# Mutations in a nanobody directed at human erythropoietin

The target was human erythropoietin: APPRLICDSRVLERYLLEAKEAENITTGCAEHCSLNENITVPDTKVNFYAWKRMEVGQQAVEVWQGLALLSEAVLRGQALLVNSSQPWEPLQLHVDKAVSGLRSLTTLLRALGAQKEAISPPDAASAAPLRTITADTFRKLFRVYSNFLRGKLKLYTGEACRTGDR

The starting nanobody, numbered sequentially, was: QVQLQESGGGLVQPGGSLRLSCAASGFTFSLFAMSWVRQAPGEGREWVSDISLTGGLKFYADSVKGRFTIARDNVKNTLYLLMDSLKSDDTAVYYCARRRDVITLGGRGEFDHWGQGTQVTVSS

A model of the two together, with the target as the first chain:
């Protein structure tokens, strides 16, 4: 069977490098890097003990929820730049890279089966509300992206790749 | 089981208005981008509009811009299409569709679930 690319640790490292580069270029770019609004982003904090007690299916739900909201946030950031009268080209480049990265990541996680688990959480009263925070700068947006990759995504893919279809 | 059920279609005169609804169940509606897609008799499916998870981003095909408005209610798990200034060319079956991912919007990307469709007929 073809290898699942997200299970090669170097693939995740590449996403992390791009997210870190984006964060680094936003250091010190005060006014150019403001979103000028508060954008809702996922809370990326992970309680490791609680996480290890989750079934892989529930981990997938958490990952897909975070990915979905983060993707909309990055798309909103991109839209704000397109409408800007004075776009800063390095920021625009890195936002475009983040959109492309999230798109390819979505495809890789779908191949791992993550979206299938988000169809209906087991708890019929509905899943707990997704925990969110806000971002008002591109630096924080990229930091949230980086923290999502290092946290829930890394933990989920590590577990899902070990169990696979078995 | 994922279910998408459209309603609100019908016969309308040119220049008239309709409001389509799509009731969603069997999945966490607020975590998916959604679309309207239409199909005229004998034609392929034509993308009409996209809406992001929260409704903060909306996209429209050029043929409907300024006349159609997409909206969603994440409390009622319902997707809407408000259609104004209808023309005979708008005659089609209108489908509610769930997008496969949340980031490929603006008329591109794939859909993983479809409703049964609701007929809209615009005739003089």
């Amino acid at each position: 069977a073809p290898p699942r690319l997200i299970c090669d640790s170097r693939v995740l490292e590449r996403y992390l490098l791009e997210a870190k580069e984006a964060e680094n270029i936003t250091t010190g770019c005060a006014e150019h890097c403001s979103l000028n609004e508060n954008i809702t982003v996922p809370d990326t904090k992970v309680n490791f003990y609680a996480w290890k007690r989750m079934e892989v299916g529930q981990q997938a739900v958490e990952v897909w929820q975070g990915l979905a909201l983060l993707s909309e946030a990055v798309l909103r950031g991109q839209a704000l730049l397109v409408n800007s009268s004075q776009p800063w080209e390095p920021l625009q480049l890195h936002v475009d890279k983040a959109v492309s990265g999230l798109r390819s990541l979505t495809t890789l996680l779908r191949a791992l089966g993550a979206q299938k688990e988000a169809i209906s959480p087991p708890d019929a009263a509905s899943a707990a509300p997704l925990r969110t925070i806000t971002a008002d700068t591109f630096r924080k947006l990229f930091r949230v992206y980086s923290n999502f990759l290092r946290g829930k995504l890394k933990l989920y893919t590590g577990e899902a790749c070990r169990t696979g279809d078995r | 089981q994922v279910q998408l059920q459209e309603s609100g279609g019908g016969l309308v005169q040119p220049g008239g208005s309709l409001r389509l609804s799509c009731a969603a169940s069997g999945f966490t509606f607020s975590l998916f981008a959604m679309s309207w897609v239409r199909q005229a008799p004998g034609e392929g499916r034509e993308w009409v509009s996209d809406i992001s998870l929260t409704g903060g981003l909306k996209f429209y095909a050029d043929s409907v811009k300024g006349r159609f408005t997409i909206a969603r209610d994440n409390v009622k798990n319902t997707l809407y299409l408000l259609m104004d200034s209808l023309k005979s060319d708008d005659t089609a079956v209108y489908y509610c569709a769930r997008r496969r991912d949340v980031i490929t919007l603006g008329g591109r990307g794939e859909f993983d679930h479809w409703g049964q469709g609701t007929q809209v007929t615009v005739s003089s």

All structures and outcomes described here were predicted computationally, and none was verified by experiment.

## Leu53→Arg/Phe111→Tyr

With Leu53→Arg/Phe111→Tyr on the binder, predicted affinity increased relative to the starting design. In CDR2, Leu53 had rested against target Ala68 and Glu72, hydrogen-bonding to the latter through its backbone. Arg53 kept only the Ala68 contact, while the pose shifted and binder Val102 reached target Ser71 and Glu72. Position 111, in CDR3, made no steady contact before or after. Neither mutation could be credited alone, and this mutant became the template, the best design so far and the basis for further mutation.

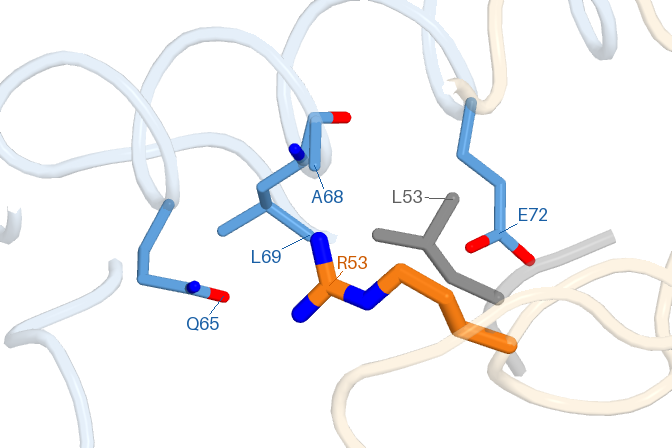
Leu53→Arg, with the old side chain in gray, the new one in orange, and target Gln65, Ala68, Leu69 and Glu72 in blue. Only one of the repeated predictions is pictured each time, with dashes for its possible hydrogen bonds; only those that persist from model to model count as bonds in the text.

## Leu31→Tyr/Leu57→Asp

In the Leu31→Tyr/Leu57→Asp mutant, modelled binding was far weaker than in the template. Leu31 in CDR1 had only grazed target Gln65 and Ala124, whereas Leu57 in CDR2 had lain against target Leu75 and Arg76. No reliable pose emerged. Aspartate may have removed useful hydrophobic packing, although the tyrosine could also have contributed.

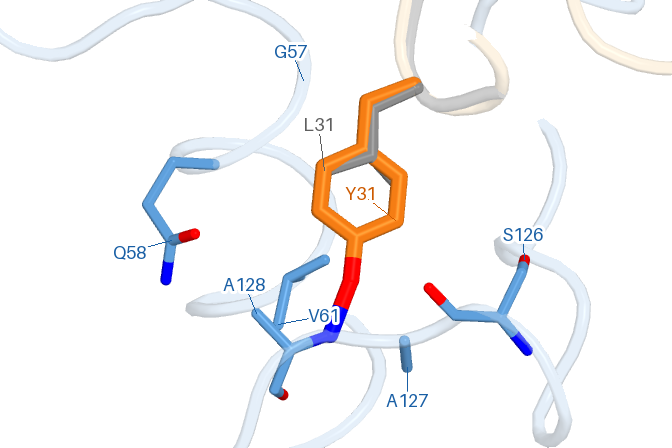
Leu31→Tyr near target Gln58, Val61 and Ala127, with the old binder superimposed on the new pose.

## Arg100→Glu

Arg100→Glu was predicted to weaken binding greatly. This CDR3 arginine had packed against target Arg110 despite their shared positive charge. Glutamate lost that contact and formed a backbone hydrogen bond to target Gln115, while binder Leu105 lost contact with target Leu75. The packing apparently mattered more than relief from charge repulsion.

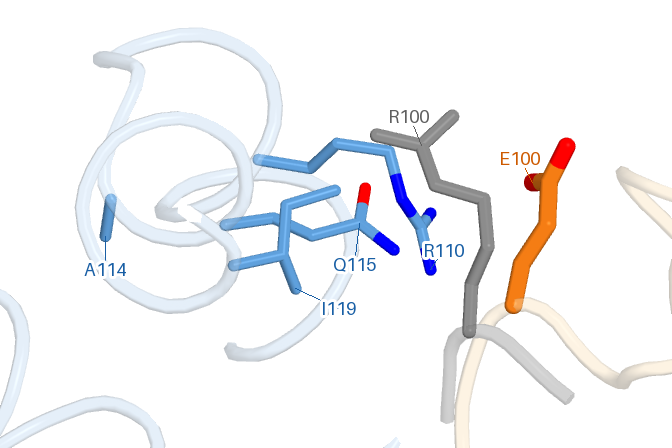
Arg100→Glu with target Arg110, Ala114, Gln115 and Ile119.

## Ile103→Tyr

The Ile103→Tyr mutant's computed grip on the target was much looser than the template's. Ile103 in CDR3 had nestled among target Ser71, Leu75, Val99, Leu102 and Arg103. Tyrosine kept most of this packing and added hydrogen bonds, but the pose moved. Binder Asp101 lost its salt bridge to target Arg110, and binder Val102 left target Ala68. Accommodating the larger ring probably displaced the neighbouring residues.

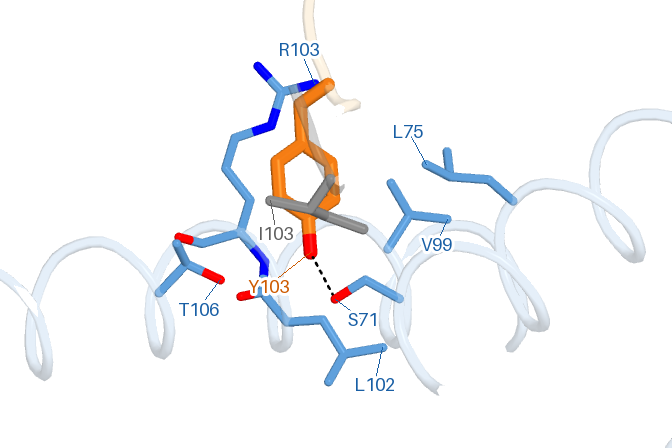
Ile103→Tyr among target Ser71, Leu75, Val99, Leu102 and Arg103.

## Leu57→Tyr/Glu110→Gln

Leu57→Tyr/Glu110→Gln counted as a heavy loss for predicted binding. Binder Leu57 had packed against target Leu75 and Arg76, while Glu110 in CDR3 had just brushed target Arg110. The mutant could not be placed with confidence. Added bulk at position 57 or the loss of a negative charge near that arginine might have been responsible.

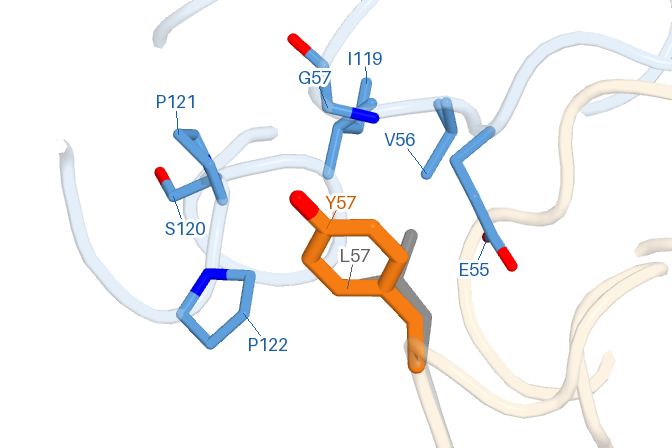
Leu57→Tyr near target Glu55, Ile119 and Pro121, with the old binder overlaid on the new pose.

## Arg100→Trp/Val102→Tyr

With Arg100→Trp/Val102→Tyr in CDR3, expected affinity fell far below the template's. Binder Arg100 had leaned on target Arg110, and binder Val102 on target Ala68, Ser71 and Glu72. No dependable pose remained, perhaps because the two aromatic rings could not both fit against the helices.

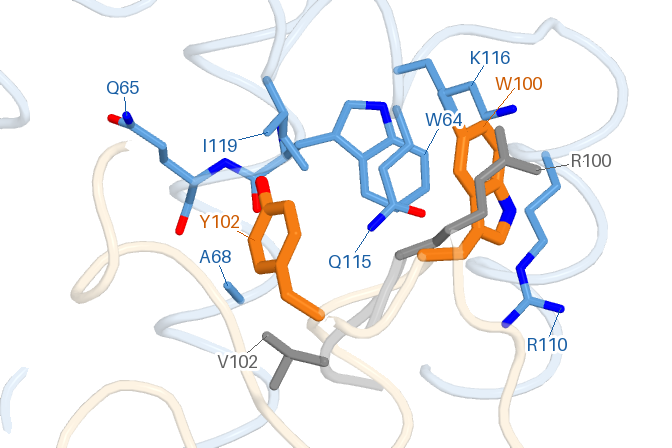
Arg100→Trp/Val102→Tyr near target Trp64, Ala68 and Arg110, with the old binder superimposed on the new pose.

## Arg53→Phe

In the Arg53→Phe mutant, the modelled association was much weaker than in the template. Phenylalanine extended this CDR2 position's packing from target Ala68 to Leu69 and Glu72. However, the pose shifted, and although CDR1 gained contacts, binder Asp101 lost its salt bridge and binder Val102 parted from target Ser71 and Glu72. Extra local packing seemingly came at the expense of CDR3.

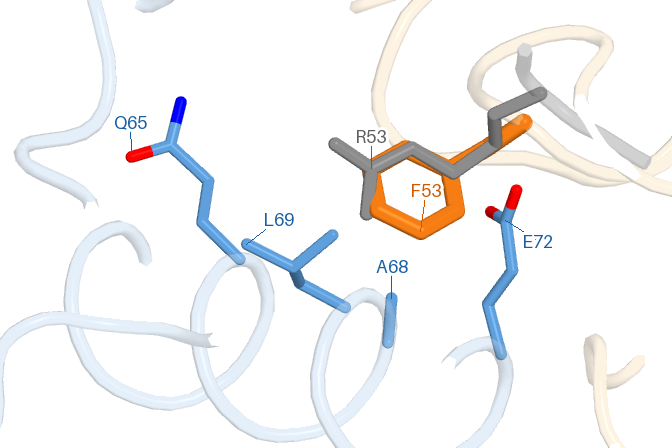
Arg53→Phe with target Gln65, Ala68, Leu69 and Glu72.

## Val102→Phe

Val102→Phe was predicted to weaken binding severely. The CDR3 valine had fitted against target Ala68, Ser71 and Glu72, whereas phenylalanine yielded no trustworthy pose. This single mutation suggested that the site had little room for a ring, consistent with the earlier mutant carrying Tyr102.

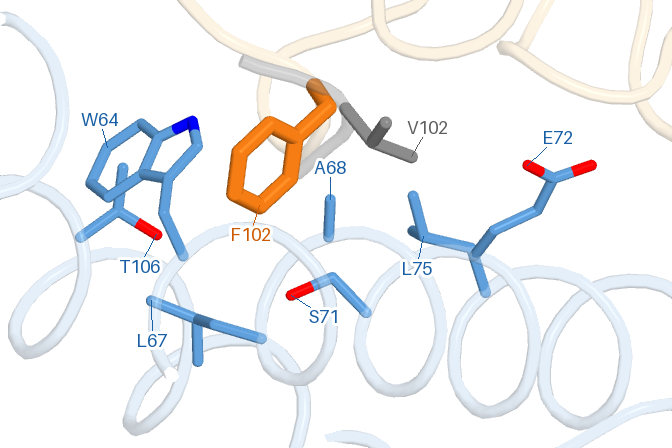
Val102→Phe with target Trp64, Ala68, Ser71 and Glu72.

## Thr104→Asn

The Thr104→Asn mutant's predicted hold on the target was tighter than the template's. Thr104 in CDR3 had no persistent contact in the template, and asparagine made only a glancing one with target Arg103. An amide can accept hydrogen bonds from arginine, but so faint a contact did not explain the gain. This mutant became the template.

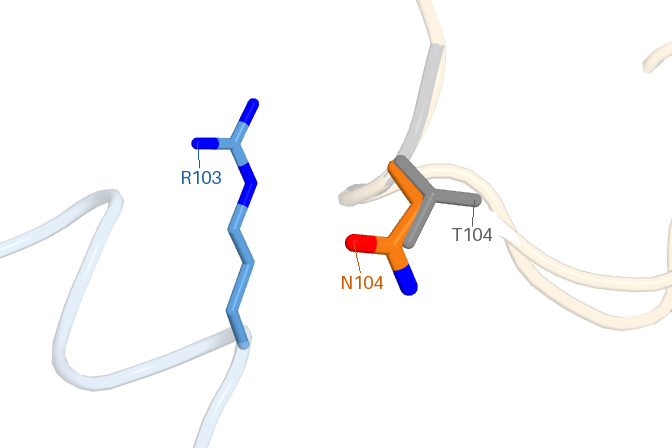
Thr104→Asn beside target Arg103.

## Gly56→Tyr/Asp101→Glu

Gly56→Tyr/Asp101→Glu was a major setback for computed binding. Gly56 in CDR2 had skimmed target Glu72 and Arg76, while Asp101 in CDR3 had touched target Thr106 and formed the salt bridge with target Arg110. The mutant's pose was uncertain. Tyrosine may have crowded the helix, or the longer glutamate may have misplaced the charge.

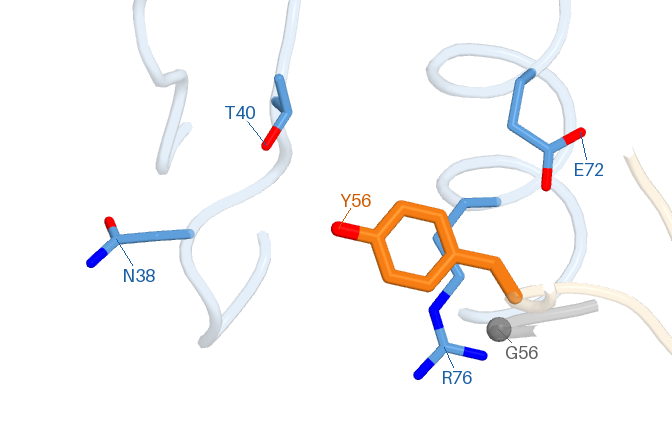
Gly56→Tyr with target Asn38, Thr40, Glu72 and Arg76.

## Gly56→His/Ile103→Phe

With Gly56→His/Ile103→Phe on the binder, predicted affinity dropped sharply relative to the template. The mutations replaced the lightly engaged CDR2 glycine and the CDR3 isoleucine seated against target Leu75, Val99 and Leu102, leaving no credible pose. Steric crowding would fit the earlier tyrosine mutants at both positions, but the two effects could not be separated.

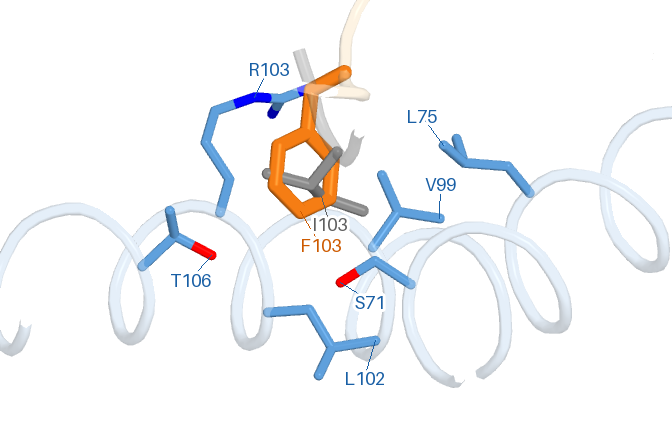
Ile103→Phe among target Leu75, Val99, Leu102 and Arg103.

## Thr54→Ser/Gly56→Ala

In the Thr54→Ser/Gly56→Ala mutant, modelled binding was stronger than in the template. Within CDR2, serine preserved threonine's hydrogen bond to target Glu72, and alanine, like glycine, scarcely reached target Glu72 and Arg76. Removing one methyl group and adding another may have settled the loop, but the unchanged contacts offered no explanation. Both mutations were carried into the template.

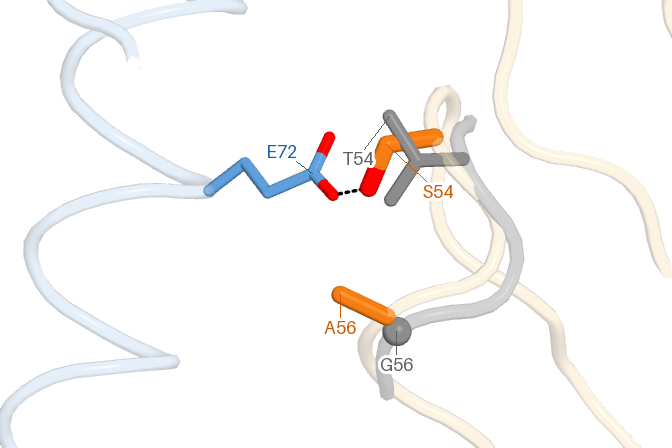
Thr54→Ser/Gly56→Ala beside target Glu72.

## Thr28→Leu/Leu31→Gln

Thr28→Leu/Leu31→Gln was predicted to leave binding essentially unchanged. In CDR1, position 28 traded a marginal contact with target Ala127 for packing against target Ala124, and position 31 exchanged packing against target Gln65 for a hydrogen bond to it. Further contacts appeared elsewhere without evident benefit, and the template was retained.

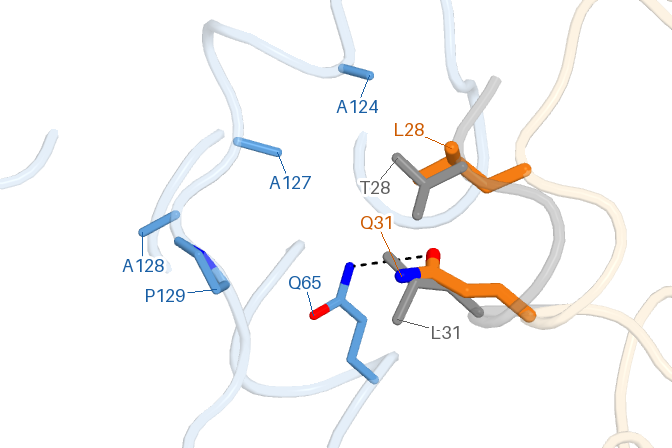
Thr28→Leu/Leu31→Gln with target Gln65, Ala124 and Ala127.

## Val102→Tyr/Arg108→Gly

Val102→Tyr/Arg108→Gly amounted to a large loss in expected binding. In CDR3, Val102 had sat against target Ala68, Ser71 and Glu72, and Arg108 against the like-charged target Arg103. No reliable pose was obtained. The result agreed with the other aromatic mutations at position 102, although removing the arginine side chain may also have been costly.

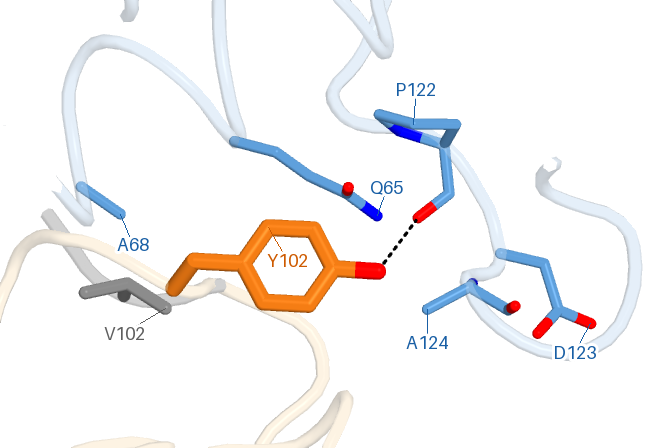
Val102→Tyr near target Gln65, Ala68 and Asp123, with the old binder overlaid on the new pose.

## Leu53→Arg/Thr54→Ser/Gly56→Ala/Thr104→Asn/Phe111→Tyr

The best design combined these five mutations, had a confidently modelled interface, and was predicted to bind far better than the starting nanobody.

Its sequence was: QVQLQESGGGLVQPGGSLRLSCAASGFTFSLFAMSWVRQAPGEGREWVSDISRSGALKFYADSVKGRFTIARDNVKNTLYLLMDSLKSDDTAVYYCARRRDVINLGGRGEYDHWGQGTQVTVSS

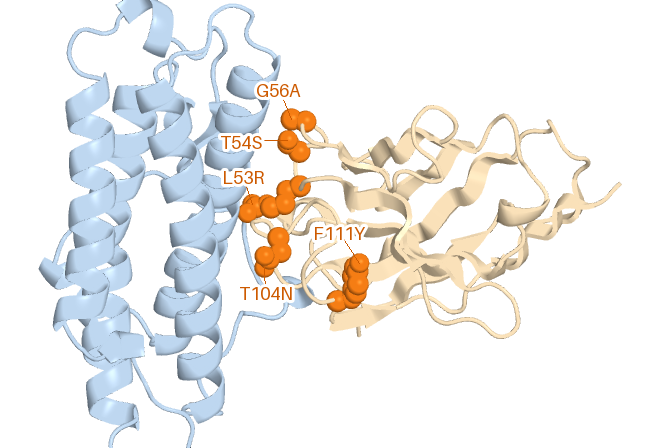
The final complex, with the target in pale blue, the binder in pale orange, and side chains that differ from the start as orange spheres.

The predictions favoured an interface carried by CDR3 and CDR2 against the target's helices. In CDR3, they preferred compact, branched hydrophobic side chains: Val102 against target Ala68, Ser71 and Glu72, and Ile103 against target Leu75, Val99 and Leu102. Binder Asp101 supplied a short acidic partner for target Arg110, while binder Arg100 and Arg108 packed against target arginines despite their charge. Asparagine was preferred to threonine at binder position 104.

In CDR2, the favoured design offered target Glu72 small hydroxyl side chains at Ser52 and Ser54. It also had arginine rather than phenylalanine at position 53, a small residue at 56, and Leu57 against target Leu75 and Arg76.

The predictions argued against reversing the charge at binder position 100 and against aromatic rings at 53, 102 and 103. Rings at 31, 56, 57 and 100 also fared poorly, though only in paired mutations. New contacts did not appear to compensate for disturbing the existing fit of CDR3.